# A minibinder against ribosomal protein L22

An arginine projected from a loop at one edge of the binding site on bacterial 50S ribosomal protein L22, near a helix bearing exposed leucine, valine and isoleucine side chains. An 89-residue minibinder met this surface mainly through its first and fourth helices. All structures were modelled, and every gain, loss or tie in binding was computed rather than measured.

Target sequence: MSLKNYTASTVLNYTPQKARLVLNIIRGMVLSQALEQLAHNSRPKSKKIYHLLLSAASNLSLVETEYDKFKVDSIFAEEAQRLYRSIPRARGTAHRIARRYSRIKVTLAAI

Starting binder: DYEDDDIDLFVIAMTLLANMIIKELKKKGAKKKVKEVKKLKKEVSKNPSPKDFDKFIEKMKKLAEKVAGKISPKTIKRVVKILNEWAKQ

Predicted complex (target, then binder):
């Protein structure tokens, strides 16, 4: 943590280009606003981003009353290492397909 | 261009943009306009087909322009910029 240039990170199963289409909206939001809007979103992928922001707040030891005093200062996607998986199938093991995943890194800063 | 996997990302994005507009409209007490934005937000949440993404993008742009006098210029510029990024996909 002390040597990293970001507050928290997670992995999404989208390419960085696709992930950026959502991250560009979140960048610059007040932390409390971002958490509120992502918590009320019914889509599964919003939960991963929601928990990423919570992890970042926890890493800064923030309490909920401080969430309106911090913003998403930086959030970006970079290519993650390819993930290989064996998929159970009837017969003839399907070969692993290289999937492009994104590592999402977030930085929170005081307003 | 868009795939079925992109539906989740699209709905998340459109919902976040709508909520950004709604927050400022509520500060101005523009309850009628809030209801208009909420209606579009509800339509997007009904699992839109990827074929309809460009239609929703244009609807959101027109709605943002319709309410531009009641929200900050910074917000309208940001909303339009993000919608244009989606339109390039």
């Amino acid at each position: 943590m002390s040597l990293k240039n970001y507050t928290a990170s997670t992995v999404l199963n989208y390419t960085p280009q696709k992930a950026r289409l959502v991250l560009n909206i979140i960048r610059g939001m007040v932390l409390s606003q971002a958490l509120e809007q992502l918590a009320h979103n019914s889509r599964p992928k919003s939960k991963k981003i929601y928990h990423l922001l919570l992890s970042a707040a926890s890493n800064l030891s923030l309490v909920e009353t401080e969430y309106d005093k911090f913003k998403v200062d930086s959030i970006f996607a970079e290519e993650a290492q390819r993930l290989y998986r064996s998929i159970p199938r009837a017969r003839g093991t399907a070969h692993r397909i290289a999937r492009r995943y994104s590592r999402i890194k977030v930085t929170l800063a005081a307003i | 261009d868009y795939e079925d996997d992109d539906i989740d990302l699209f709905v998340i994005a459109m919902t976040l943009l709508a909520n950004m507009i709604i927050k400022e409209l509520k500060k101005k007490g523009a309850k009628k306009k809030v209801k208009e934005v909420k209606k579009l937000k509800k339509e997007v949440s009904k699992n839109p087909s990827p074929k309809d993404f460009d239609k929703f993008i244009e609807k959101m742009k027109k709605l943002a322009e319709k309410v531009a006098g009641k929200i900050s210029p910074k917000t309208i510029k940001r909303v339009v910029k993000i919608l244009n990024e989606w339109a390039k996909q």

Each mutant was built on the running best, initially the starting design, and compared with it.

## I12E/R78Q

Binder Ile12, on helix 1, packed against target Val22, Arg43, Lys45 and Ser46, while Arg78, on helix 4, hydrogen-bonded to the backbone of target Asn24, Ile25 and Arg27. Set against the running best, I12E/R78Q was inferior in predicted binding. Glu12 no longer reached the target's Arg43 or Lys45, and Gln78 lost the hydrogen bonds. Either edit could have been responsible.

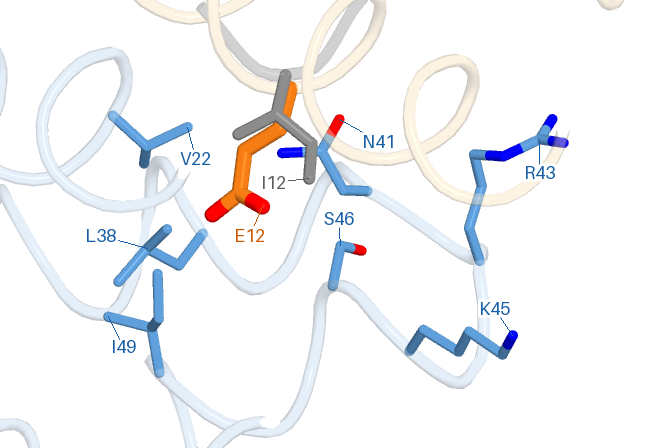
I12E near target Val22, Arg43 and Ser46, with the old side chain gray, the new one orange and target residues blue. The close-ups each come from a single predicted structure, whose polar contacts are dashed; the text goes by what most predictions agree on, which may be fewer bonds.

## I82F

Binder Ile82, on helix 4, rested on target Ile25. Predicted binding with I82F improved greatly, and this mutant became the running best. Phe82 kept the same partner, and binder Met20 gained contact with target Met29. The flat ring probably covered this hydrophobic patch better than a branched chain.

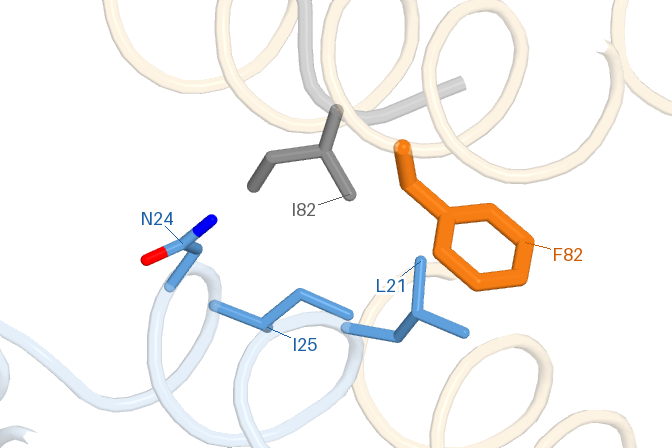
I82F beside target Leu21, Asn24 and Ile25.

## F82L

F82L replaced the binder ring lying on target Ile25 with leucine. The mutant was classed as strongly affinity-reducing in the prediction. Leu82 touched target Asn24 and Ile25, but binder Met20 left target Met29. Hydrophobicity alone was apparently insufficient here.

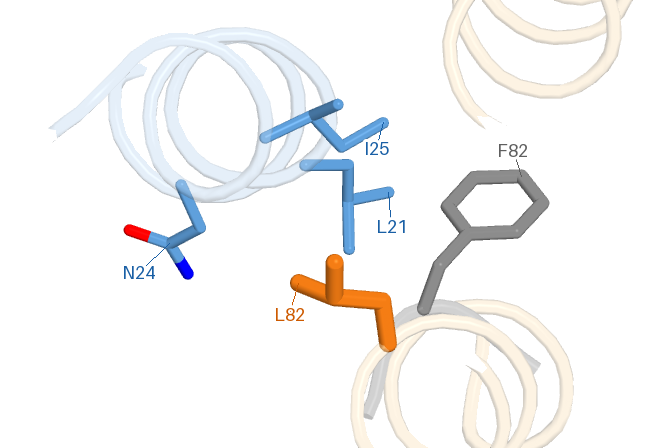
F82L with target Leu21, Asn24 and Ile25.

## D8W/M20Y

On helix 1, binder Asp8 hydrogen-bonded to target Tyr14 and formed a salt bridge with Arg43, while Met20 lay against target Ile25 and Met29. D8W/M20Y proved far inferior in modelled binding. Tyr20 kept its partners and added a hydrogen bond, whereas Trp8 retained target Tyr14 but lost the salt bridge. The missing charge was a plausible cause, though neither edit was isolated.

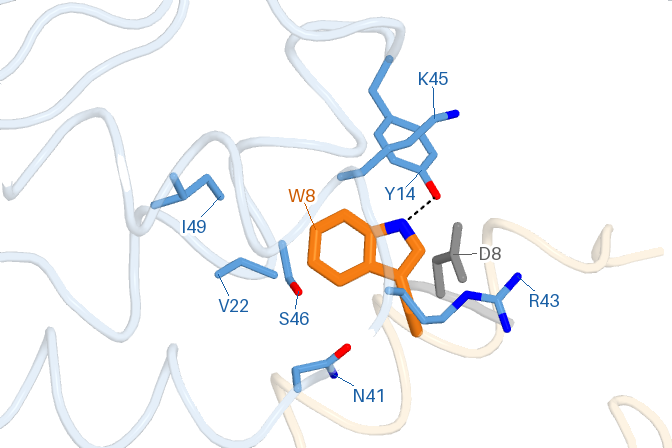
D8W among target Tyr14, Arg43, Lys45 and Ser46.

## F82W

F82W enlarged the binder ring that covered target Ile25. Computed binding worsened sharply. Trp82 still touched that residue and added packing and a backbone hydrogen bond with target Leu21, but the Met20 contact with target Met29 disappeared again. The position seemed to need phenylalanine's particular size and shape.

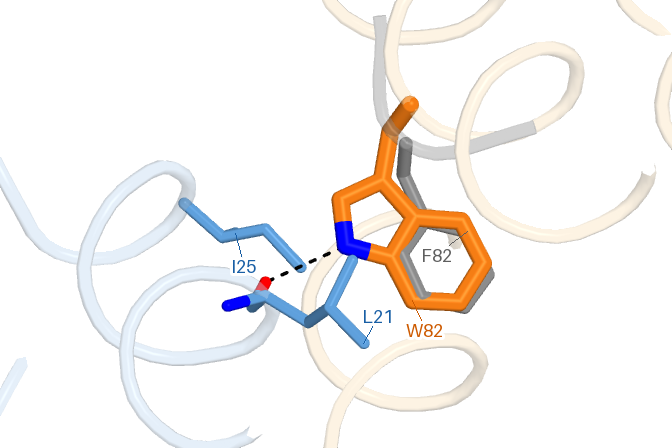
F82W against target Leu21 and Ile25.

## D8S

D8S put a small, neutral side chain where binder Asp8 engaged target Tyr14 and Arg43. The prediction placed it among the strongly affinity-reducing edits. Ser8 hydrogen-bonded to target Arg43, but binder Val11 and Ile12 stopped packing on that arginine. A hydroxyl apparently could not substitute for a charge.

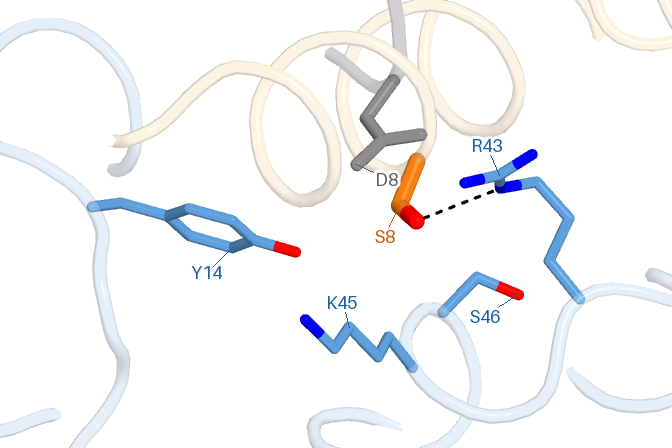
D8S near target Tyr14, Arg43 and Ser46.

## I7A/A13F

On helix 1, binder Ile7 only grazed target Arg43, and Ala13 only grazed target Ile25. Against the running best, I7A/A13F was predicted to bind less well. Ala7 had no lasting partner, while Phe13 packed on target Leu21 and Ile25. Crowding was possible, but the two edits could not be separated here.

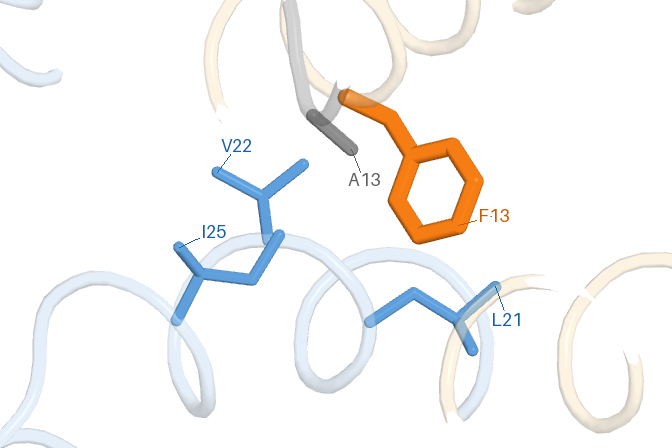
A13F beside target Leu21, Val22 and Ile25.

## I57N

Binder Ile57, on helix 3, made no persistent contact with the target. Predicted binding with I57N held about level, and the edit was not kept. Asn57 also stayed clear of the interface, which probably explained the tie.

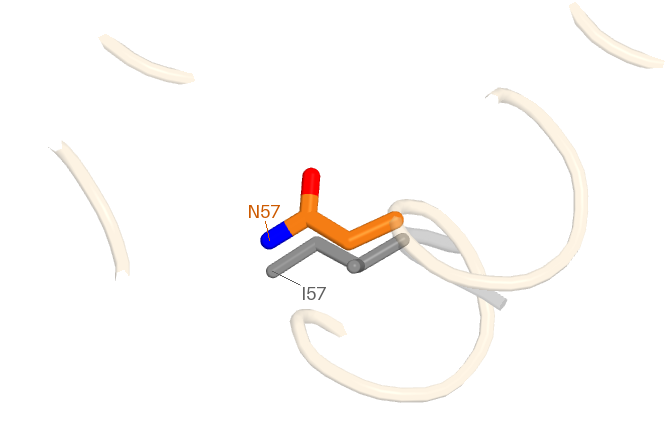
I57N, with no target residue near enough to draw.

## I12S/M20V

Binder Ile12 sat among target Val22, Asn41, Arg43 and Ser46, and Met20 spanned target Ile25 and Met29. I12S/M20V was computed to be affinity-reducing. Ser12 traded its packing for hydrogen bonds to target Asn41 and Ser46, and Val20 scarcely reached the target. Lost hydrophobic contact at either position could have contributed.

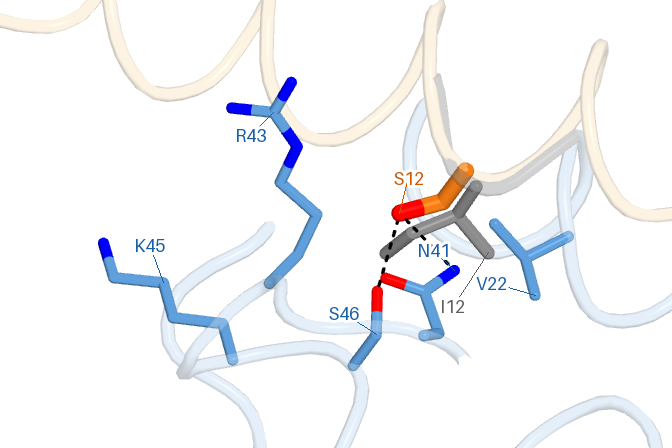
I12S among target Val22, Asn41, Arg43 and Ser46.

## D8V

D8V placed a branched hydrocarbon at binder Asp8, the partner of target Tyr14 and Arg43. Its modelled binding fell far below that of the running best. Val8 packed on the arginine but made neither polar interaction, suggesting that packing could not replace charge pairing.

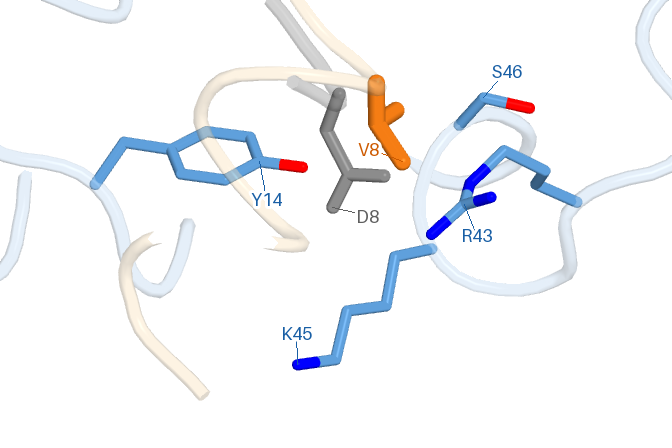
D8V near target Tyr14 and Arg43.

## M20N/K23P

Binder Met20 lay on target Ile25 and Met29, and nearby Lys23 brushed target Gln33. With M20N/K23P, expected binding was essentially preserved, and the running best stayed unchanged. Asn20 made only glancing contacts and Pro23 no stable ones, while binder Lys74, Arg78 and Glu85 gained interactions. Either the methionine's packing was dispensable or those gains offset its loss.

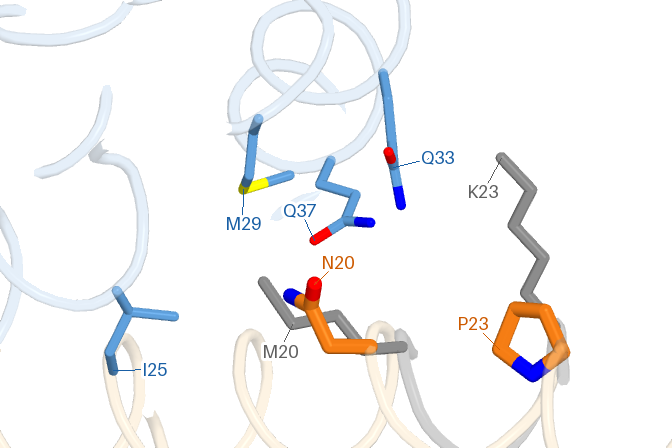
M20N/K23P facing target Ile25, Met29, Gln33 and Gln37.

## D8A

D8A removed the binder carboxylate that engaged target Tyr14 and Arg43. This mutant was predicted to be strongly affinity-reducing. Ala8 merely packed on the arginine. Because alanine added no bulk, the result pointed to the missing acid rather than a clash.

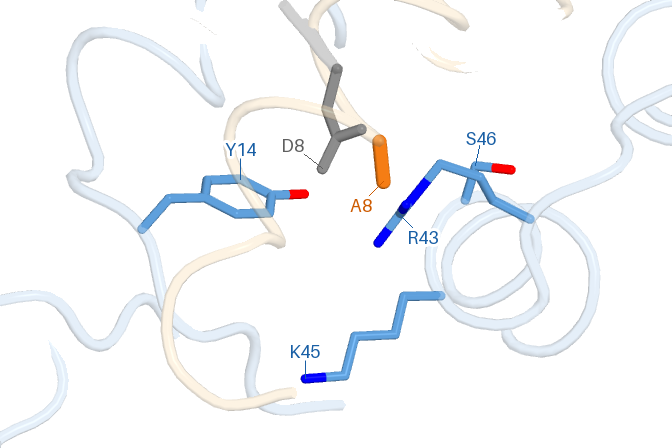
D8A near target Tyr14 and Arg43.

## M20D

M20D introduced an acid where binder Met20 touched target Ile25 and Met29. Compared with the running best, it was far inferior in computed binding. Asp20 hardly touched the target. Since the similarly sized asparagine had been tolerated alongside K23P, the likelier problem was an unpaired charge beside a hydrophobic patch.

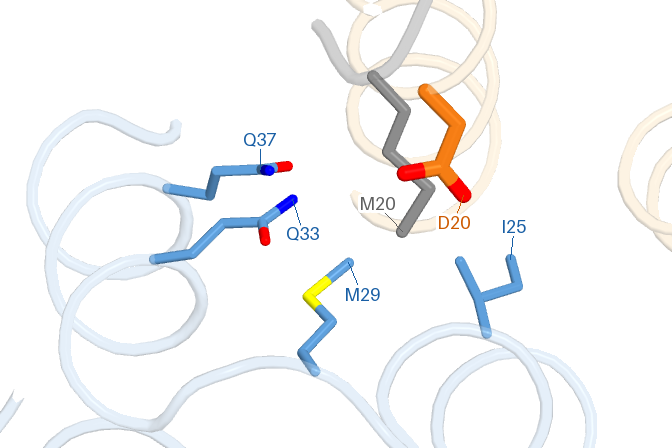
M20D facing target Ile25, Met29 and Gln33.

## D8H

D8H swapped binder Asp8, paired with target Tyr14 and Arg43, for a polar ring. Predicted binding worsened greatly. His8 packed on target Tyr14, Arg43 and Lys45 and hydrogen-bonded to the arginine, yet these contacts apparently could not make up for the salt bridge.

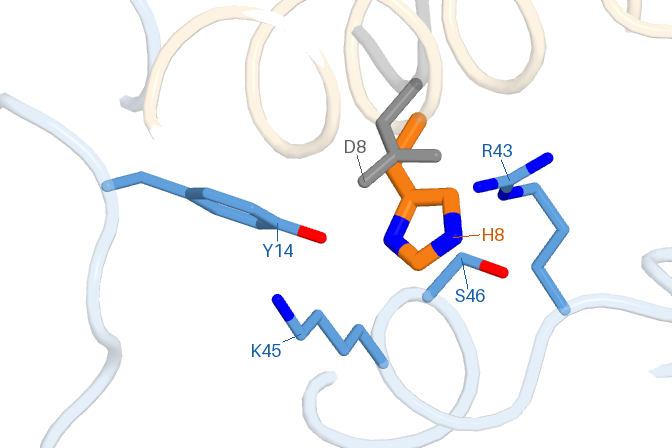
D8H among target Tyr14, Arg43 and Lys45.

## S45I/E85A

Binder Ser45, on helix 2, lightly touched target Ser42, and Glu85, on helix 4, hydrogen-bonded to target Asn24. S45I/E85A was classed as affinity-enhancing in the prediction and became the running best, retaining I82F. Ile45 packed on target Ser42, Ala85 only skimmed target Leu21, and binder Asp8 gained a second salt bridge, to target Lys45. The added packing and charge pairing may have helped, but neither edit could be credited alone.

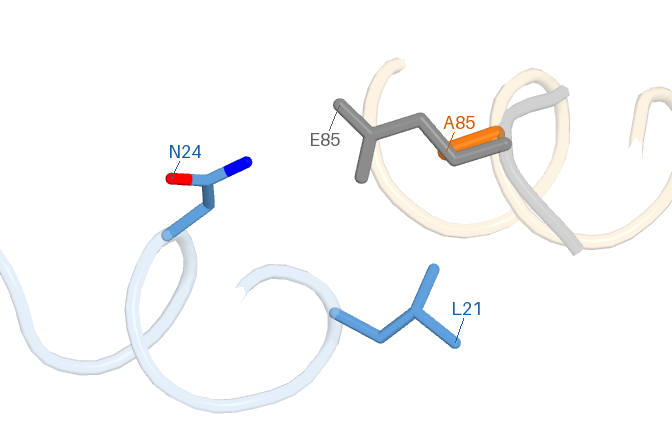
E85A beside target Leu21 and Asn24.

## L9Y

Binder Leu9, on helix 1, packed against target Tyr14 and Lys18. Set against the running best, L9Y was far inferior in predicted binding. Tyr9 contacted target Tyr14, Val22 and Lys45, while binder Asp8 lost its bridge to that lysine. The larger ring probably disturbed its neighbors' interactions.

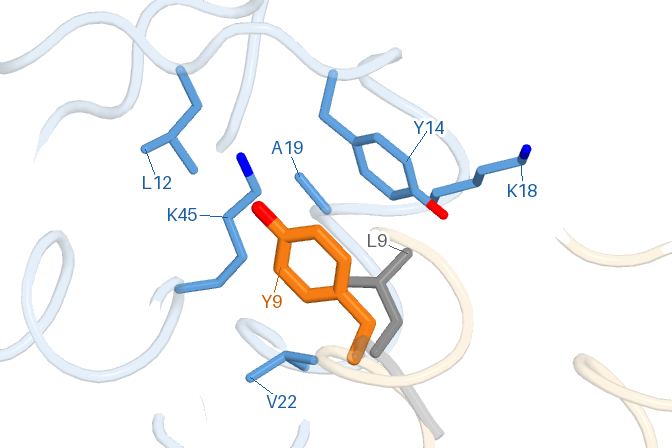
L9Y among target Tyr14, Lys18, Val22 and Lys45.

## A13F

Binder Ala13 made only faint contact with target Val22 and Ile25. Modelled binding with A13F alone worsened. Phe13 packed on target Leu21 and Ile25, but binder Asp8 lost target Lys45, Ile12 lost target Arg43, and Met20 lost target Met29. The ring may have wedged helix 1 out of position.

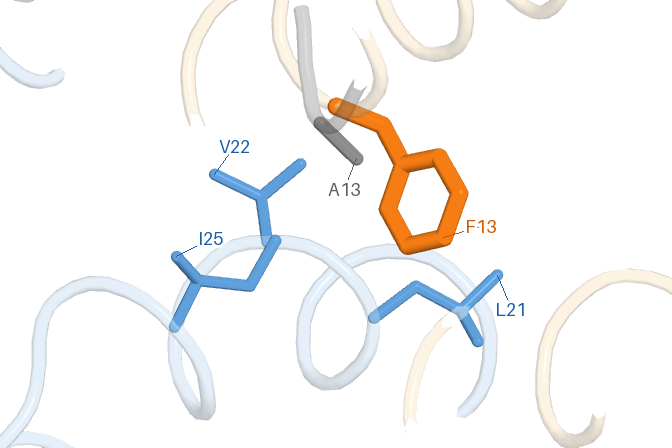
A13F against target Leu21, Val22 and Ile25.

## L9Y/A13F

L9Y/A13F enlarged both binder Leu9, which lay on target Tyr14 and Lys18, and Ala13, just within reach of target Val22 and Ile25. The pair was computed to be affinity-reducing, though less severely than L9Y alone. Both rings found packing partners, but the bridge from binder Asp8 to target Lys45 was again lost. The contacts did not explain the milder penalty.

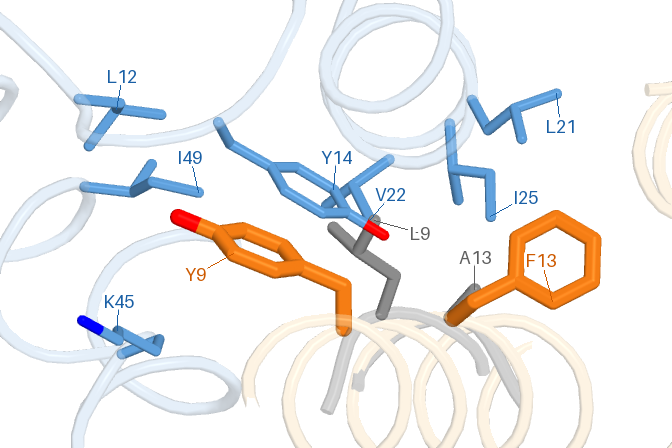
L9Y/A13F with target Tyr14, Leu21, Val22, Ile25 and Lys45.

## D8H on the S45I/E85A background

Here D8H replaced a binder aspartate that bridged both target Arg43 and Lys45. Its predicted binding was far below that of the running best. In a shifted pose, His8 contacted target Asn41, Ser46 and Lys47 instead. With both salt bridges gone, this end of the helix had probably lost its anchor.

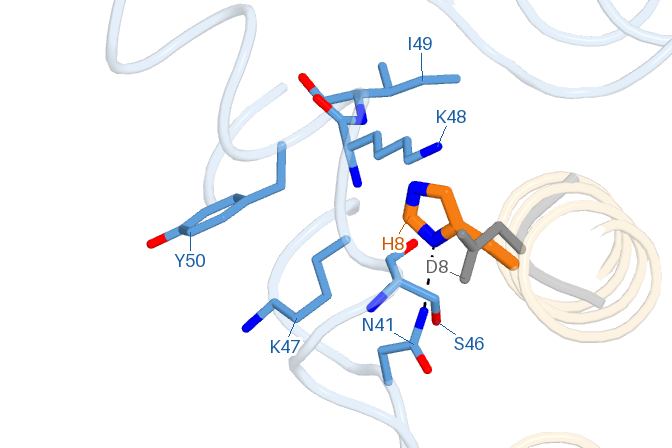
D8H near target Asn41, Ser46 and Lys47, with the old binder laid onto the new pose.

## The overall best design

The best design carried S45I/I82F/E85A. It was predicted to bind far better than the start, with a confidently modelled interface.

Final binder: DYEDDDIDLFVIAMTLLANMIIKELKKKGAKKKVKEVKKLKKEVIKNPSPKDFDKFIEKMKKLAEKVAGKISPKTIKRVVKFLNAWAKQ

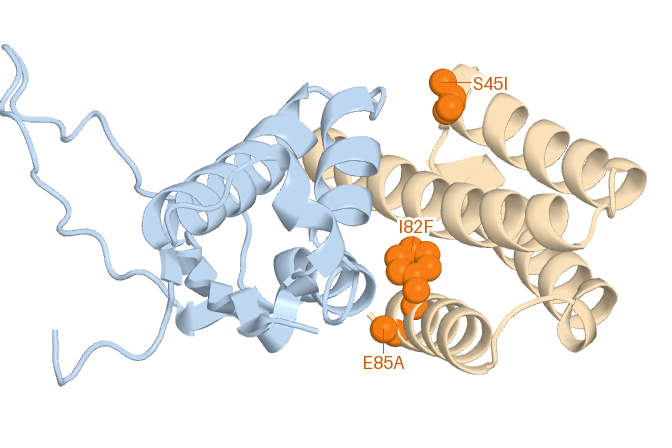
The final complex, with the target pale blue, the binder pale orange and the changed side chains as orange spheres.

## What the target wanted from a binder

The predictions favored an acid at binder position 8, facing target Arg43 and Lys45, where every replacement for aspartate fared far worse. Over target Ile25, they favored phenylalanine at position 82 above isoleucine, leucine or tryptophan.

Along helix 1, they favored keeping leucine at position 9 and a small residue at 13. Ile12 and the backbone-binding Arg78 also looked worth retaining, although both were changed only in double mutants. Ile45 and Ala85 were supported as a pair.

The edits to avoid, by these predictions, were removing the charge at binder position 8, placing aspartate at 20, and forcing aromatic rings into 9 or 13, even when they added contacts.